Changing a minibinder against the phosphohistidine phosphatase SixA

The starting design was a 94-residue minibinder with a short N-terminal loop leading into a helical body. Its target was the phosphohistidine phosphatase SixA from Nitrospirota, and at the outset it had no reliably modelled position on that protein. All structures and binding outcomes described here were computed, not measured.

Target sequence: MNLYLMRHADACNDAGNPLSPQGRQDAEKIGLFFASRKIVLDTICHSTKLRAKETAEIIAPHAGCENAVVETEGIGPLDDAVRWAERLQSIERDMMFVSHMPFLPKLFSALVCGYADENSVQFPTAAVVCIRRLSVGVWVLQWMVTPALLGEKGFDP

Starting binder sequence: MSFYANLSEADFRNLLGDLAEDFNKELEALLKAKGLKKGPSTKKIQKKLFKAFVKRERAKALARIKGLGGKARKRAKKNIKRLFKALKKWFKSQ

The two are predicted to dock like this:
């Protein structure tokens, strides 16, 4: 089971904090990375914030899950990661969480290291971390990508 | 938790927007429950709700920093004060 942790793309100051033009471009670049690697998601869960919703909507068509984008409680910026860390031990679907700092590093370290630490990983906007559950309570980092690492056309080995 | 101690300008703006949005949702729900529309006749209700909202949300933010050490806690308190000062300014501009 693979879990993809994504920070929303760059947002502007307009009402509701929608994605900026750069943020939309960055999210598209990440989406193209998913398509090029043939990564298919069963579900994308996004926080209740507009910037997270818009990021998820850009990724979904590239990951084959346009009909499985779900607004999800408990993954906002300041939410406690413990509840989701426990729940994720029994989920057998490949999923993406589109969320925020500092929630994402707290969730990452709760799963991988056994305790929440907001300093465990720096998530630039639109960054994605892939972790895999090998068994209950055993999670291993697979990779991390950022828009900056992907160049103009996404990742092209 | 060092989030409030090391609050970037982008995170500050996002939090401020999130708080304003949350207040507006609470106000909308309250007025709907009373069968009222937002306007001059509801300004007293709006101000009362806003004061309660600020008191509650500031207390939550302060509770989250109880575990911080001296310098980090001082920075976090300063950032929380700045955040709620900005929210009050936003409310006055409504």

The first step changed D to E at position 18, in the binder's first helix. In comparison to the starting design, this binder showed a loss of predicted affinity. Glutamate carries the same charge one carbon farther out, but neither version had a dependable placement, so contacts could not explain the loss. The starting design was retained.

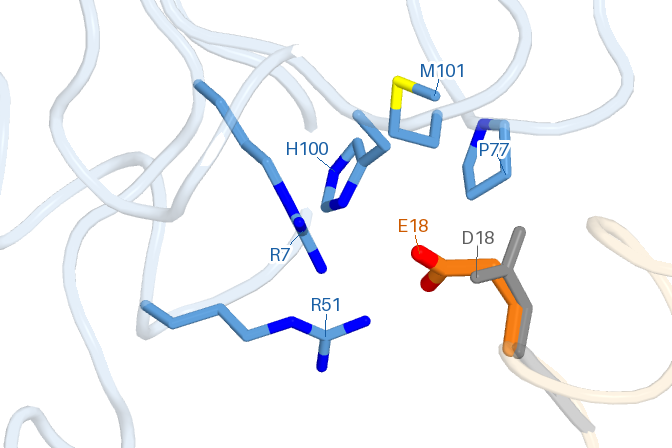
D to E at position 18 near target R7, R51 and P77, with the old binder laid onto the new pose, the old side chain gray, the new one orange and target residues blue. Throughout, dashed lines are the polar contacts of just the one model drawn; some don't hold up in repeat predictions, and the text doesn't count them.

Binding was next evaluated for A to M at position 20 and R to K at position 64, which together were predicted to help. The binder now took up a defined position. M20, in the first helix, had no consistent target contact, and K64, in the second, only grazed target L78. These sparse contacts did not explain the gain, but both changes were carried forward.

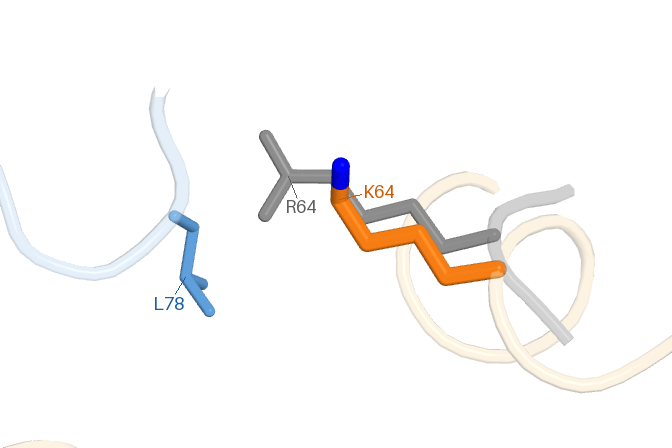
R to K at position 64, beside target L78.

Predicted affinity after D to G at position 18, E to D at position 21 and K to D at position 64 stood far below that of the best design so far. The variant could no longer be placed reliably. Binder D18 had formed salt bridges with target K49 and R51, whereas E21 and K64 had made little or no contact. Glycine removes that charge and also weakens helices, making it a plausible cause, though not an isolated one.

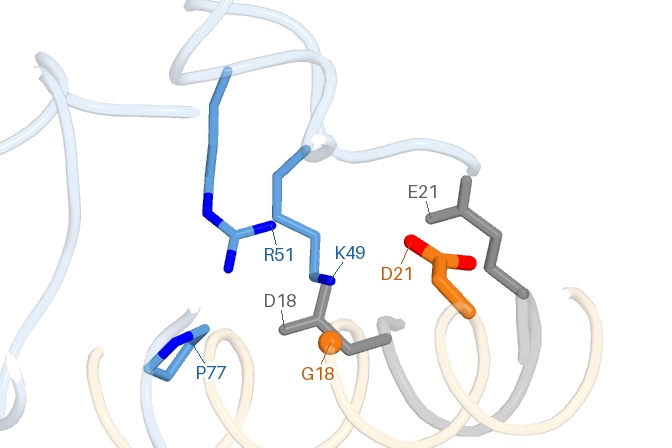
D to G at position 18 and E to D at position 21, with target K49, R51 and P77.

The binder carrying S to P at position 2, F to L at position 3 and L to I at position 15 showed a large predicted loss of affinity. Its position became uncertain. Binder S2 had hydrogen-bonded to target E118 and N119, F3 had rested against target M101 and P102, and L15 had only brushed target L78. Proline lacks both serine's hydroxyl and a backbone NH, and leucine lacks the flat ring, so either could have loosened the N-terminal loop.

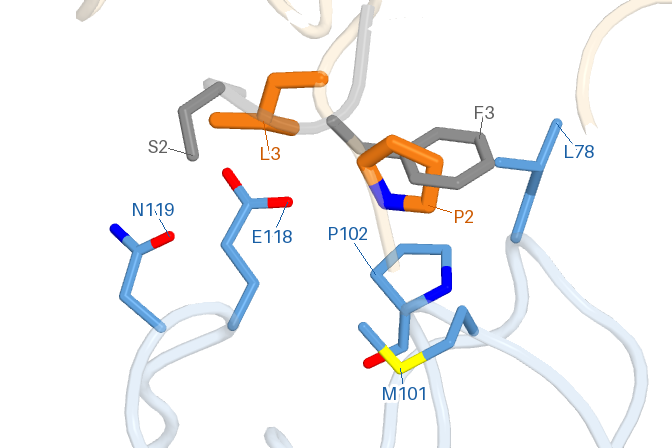
F to L at position 3 and S to P at position 2, laid onto the earlier pose near target M101, P102, E118 and N119.

The combination of F to I at position 3, Y to I at position 4 and D to E at position 11 was predicted to hurt binding severely. No settled arrangement emerged. Binder Y4 had been marginal, but F3 had packed against the target and D11 had formed a salt bridge with target R7. Losing the ring or lengthening the acid might each have spoiled the fit.

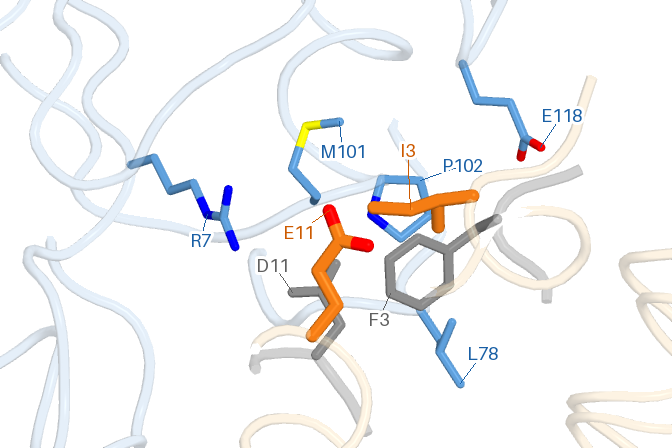
F to I at position 3 and D to E at position 11, with target R7, M101 and P102.

After M to Y at position 1 and D to W at position 18, modelled affinity fell far below that of the best design so far. This variant also lacked a trustworthy placement. Binder M1 had lain against target E118. Tryptophan put a bulky, neutral ring where aspartate had paired with two positive target residues, probably the more disruptive change.

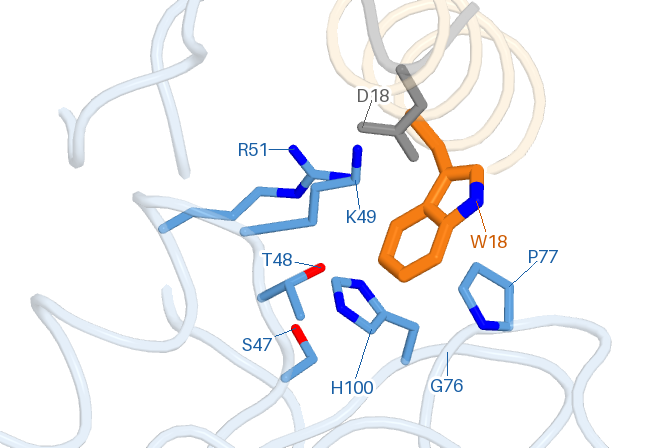
D to W at position 18, near target K49, R51 and P77.

With R to I at position 13, G to A at position 17 and D to E at position 18, the binder showed a steep drop in predicted affinity. Its location was again unresolved. Binder R13 had leaned on target N13, and G17 had sat near target N17. Isoleucine removed a charge, alanine added bulk and glutamate extended the acid facing target K49 and R51, but their effects could not be separated.

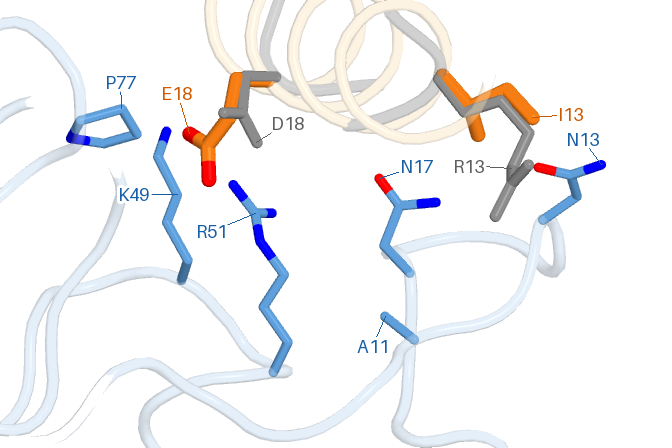
D to E at position 18 and R to I at position 13, laid onto the earlier pose near target N13, K49 and R51.

Binding was then evaluated for M to G at position 1, N to D at position 14 and K to R at position 64, which were jointly predicted to help. Binder N14 had merely packed against target R51, whereas D14 formed salt bridges with target R7 and R51 and a hydrogen bond to H8. An acid of the same size plausibly suited this basic patch.

The other positions gained contacts too, so the credit was shared. The backbone of binder G1 bonded to target E118, and the restored R64 lay against target L78 and bonded to its backbone. Elsewhere, binder R13 left target N13 for a salt bridge with target D10, and the backbone of G17 bonded to target N17. All three changes were kept.

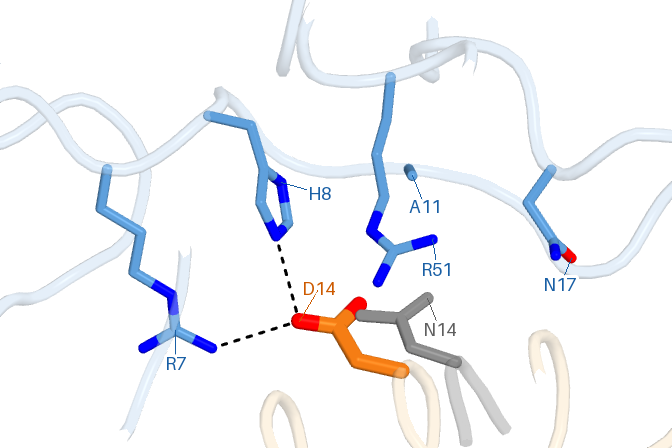
N to D at position 14, with target R7, H8 and R51.

Predicted affinity after A to R at position 10 and R to Q at position 13 stood about level with that of the best design so far. Binder R10 hydrogen-bonded to target N13 and the backbone of A11, where alanine had hardly engaged the target. Q13 gave up the salt bridge with target D10 and rested on N13, while binder D14 lost its link to target R7. Gains and losses may have cancelled, and neither change was adopted.

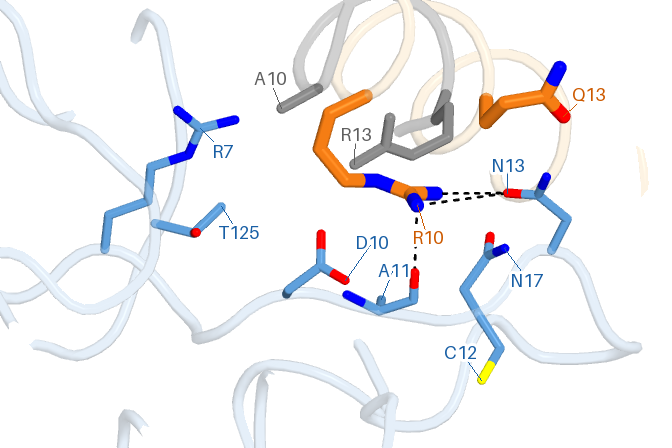
A to R at position 10 and R to Q at position 13, with target D10, A11 and N13.

In comparison to the best design so far, the binder carrying R to H at position 13 and E to S at position 21 showed lower predicted affinity. Histidine, shorter and mostly neutral, packed on target N13 instead of pairing with D10, and serine lost glutamate's faint contacts. Binder D14 also lost its bonds to target R7 and H8, with no evident compensation.

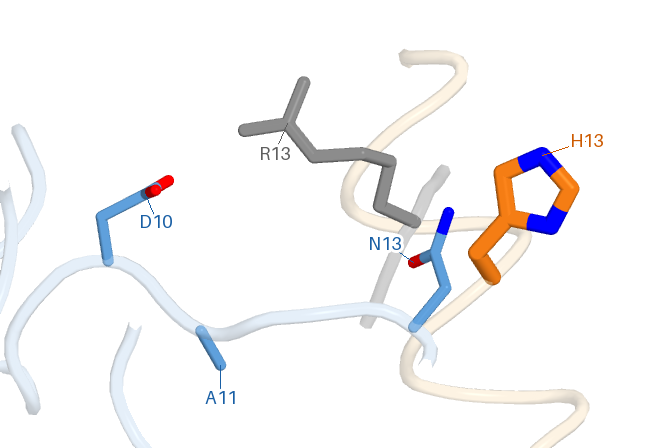
R to H at position 13, near target D10, A11 and N13.

On its own, R to K at position 13 was predicted to help binding greatly. Lysine preserved the salt bridge with target D10 and added a hydrogen bond to the backbone of target A11. Its compact charged tip may have fitted this loop better than arginine's broad one. Binder D14 and D18 lost some packing but kept their salt bridges. This became the best design so far.

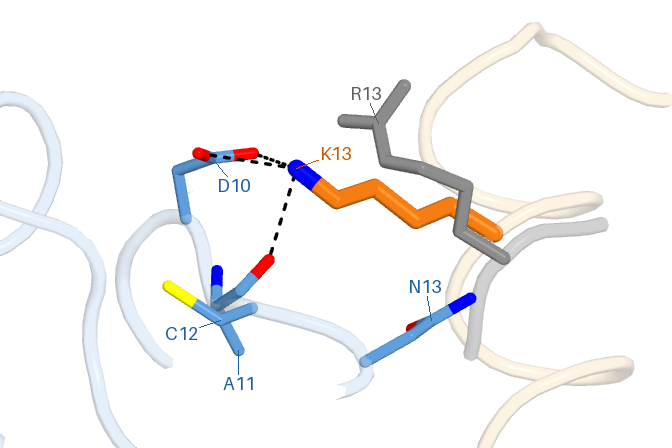
R to K at position 13, beside target D10 and A11.

Modelled affinity after S to G at position 2, D to S at position 11 and K to E at position 13 stood below that of the best design so far. The binder shifted. Its G2 lost the backbone bond to target E118, and S11 traded the salt bridge with target R7 for packing on M101. E13, now of the same charge as target D10, paired with R7 instead, apparently too little to repay the losses.

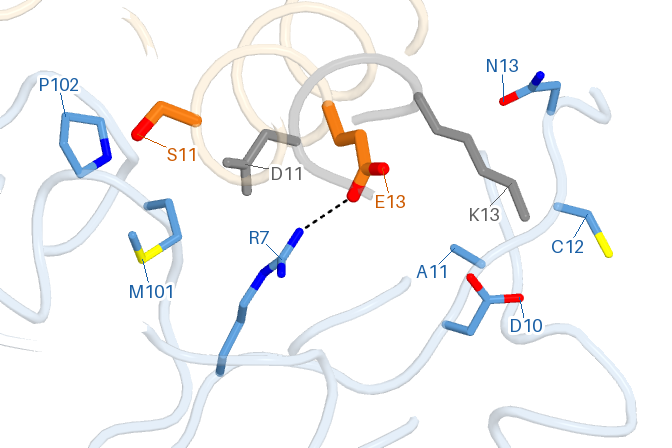
K to E at position 13 and D to S at position 11, with target R7, D10 and M101.

The binder carrying K to P at position 13 showed a large loss of predicted affinity. It no longer had a well-defined position. Proline could make neither of lysine's bonds to target D10 and A11, and it probably distorted the helix carrying the neighboring acids as well.

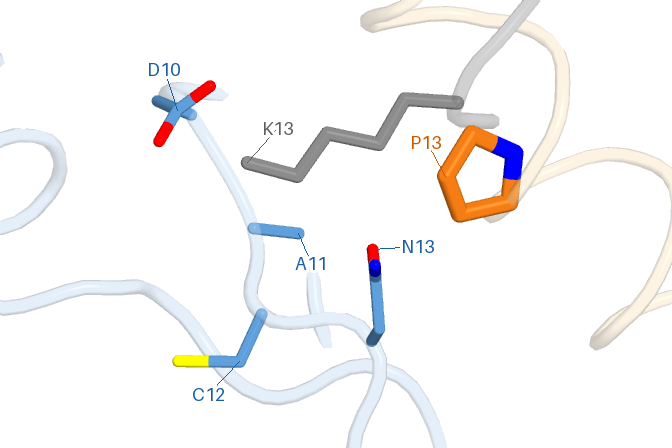
K to P at position 13, near target D10 and A11.

Binding was evaluated again for D to E at position 18, now in the best design so far, and the change was predicted to hurt badly. Aspartate had bridged target K49 and R51, but glutamate only packed against K49 and P77. Binder E21 picked up a salt bridge with K49, while G17 lost its bond to target N17. Since the charge was unchanged, side-chain length seemed decisive.

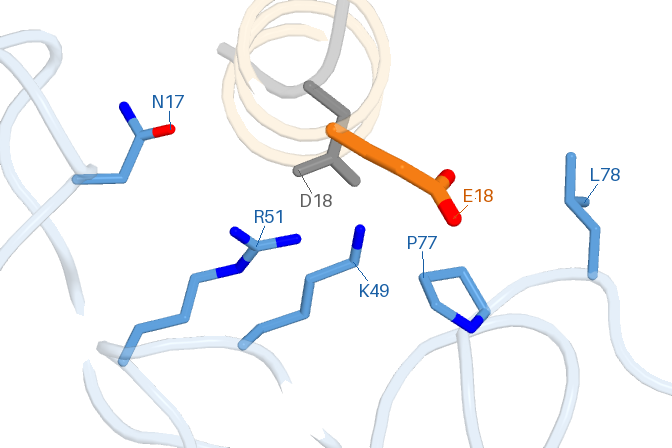
D to E at position 18, with target K49, R51 and P77.

Predicted affinity after A to P at position 10 and D to R at position 14 lay far below that of the best design so far. Aspartate's bonds to target R7, H8 and R51 gave way to a positive charge close to R51. The binder moved, and its D11 lost the salt bridge with R7. Repulsion was a likely cause, although P10, which made no consistent contact, may also have strained the helix.

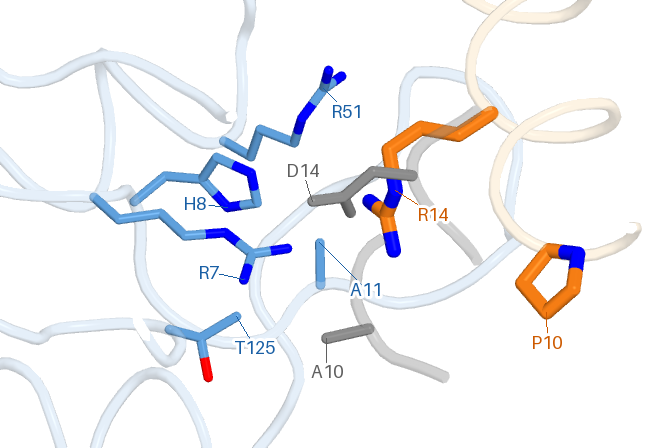
D to R at position 14 and A to P at position 10, with target R7, H8 and R51.

With F to Y at position 3 and N to L at position 6, the binder showed essentially no change in predicted affinity. Tyrosine reproduced phenylalanine's contacts with target M101, P102 and E118, suggesting room for a hydroxyl on the ring. Leucine sat more closely against target N119 than asparagine had, without evident benefit. Neither was kept.

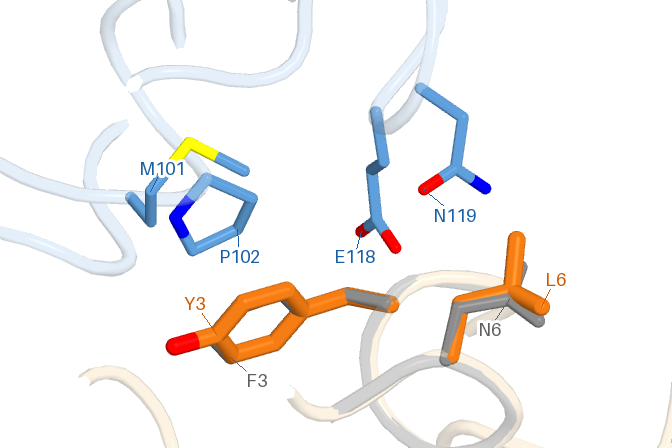
F to Y at position 3 and N to L at position 6, with target M101, P102, E118 and N119.

The single change F to N at position 3 was predicted to hurt binding. The small polar side chain lost the packing on target M101 and P102, and the first three binder residues all lost their backbone bonds to target E118. New contacts with target N13 did not make up for this. The ring seemed to hold the whole loop in place.

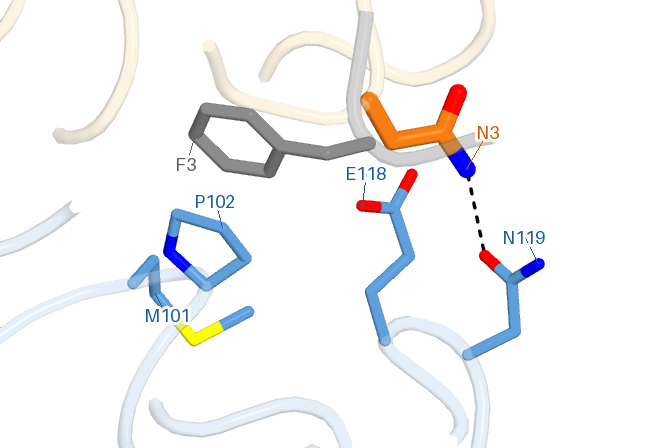
F to N at position 3, near target M101, P102 and E118.

Computed affinity after N to A at position 6 remained about level with that of the best design so far. Both residues only skimmed target N119, which suggested that this side chain mattered little. Binder D14 lost its salt bridge with target R51 at no apparent cost. The change was not adopted.

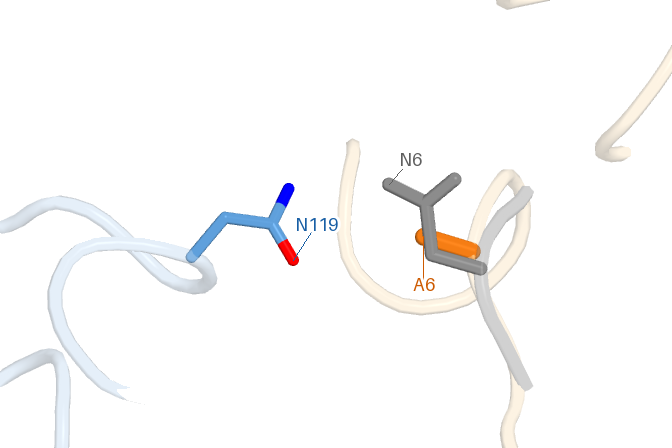
N to A at position 6, beside target N119.

The best design overall was the one produced by R to K at position 13. It also carried M to G at position 1, N to D at position 14 and A to M at position 20, while position 64 had returned to arginine. Its interface was modelled with confidence, and its predicted binding was far better than at the start.

Final binder sequence: GSFYANLSEADFKDLLGDLMEDFNKELEALLKAKGLKKGPSTKKIQKKLFKAFVKRERAKALARIKGLGGKARKRAKKNIKRLFKALKKWFKSQ

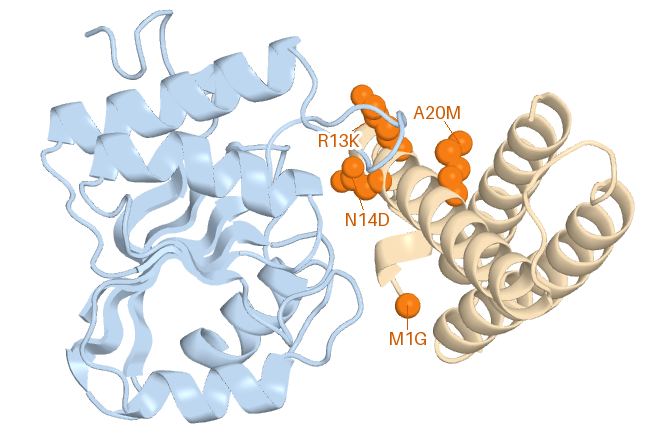
The whole final complex, with the target pale blue, the binder pale orange and the side chains that differ from the start as orange spheres.

Against this target, the predictions favored short acids along the binder's first helix: D11 facing target R7, D14 facing R7, H8 and R51, and D18 facing K49 and R51. The evidence was most direct at position 18, where even glutamate was unfavorable. At position 13 they favored lysine, reaching target D10 and the backbone of A11, although glutamine could stand in for arginine when R10 accompanied it. They also favored an aromatic ring at position 3 against target M101 and P102, with the N-terminal backbone bonded to E118.

Binder G17 and E21 on target N17, and R64 on target L78, completed the modelled interface, though none was tested alone, and position 6 was tolerant. The predictions argued against proline in the contacting helix, a small polar residue at position 3, any of the tried replacements for D18 and, less directly, reversed charges at positions 13 and 14.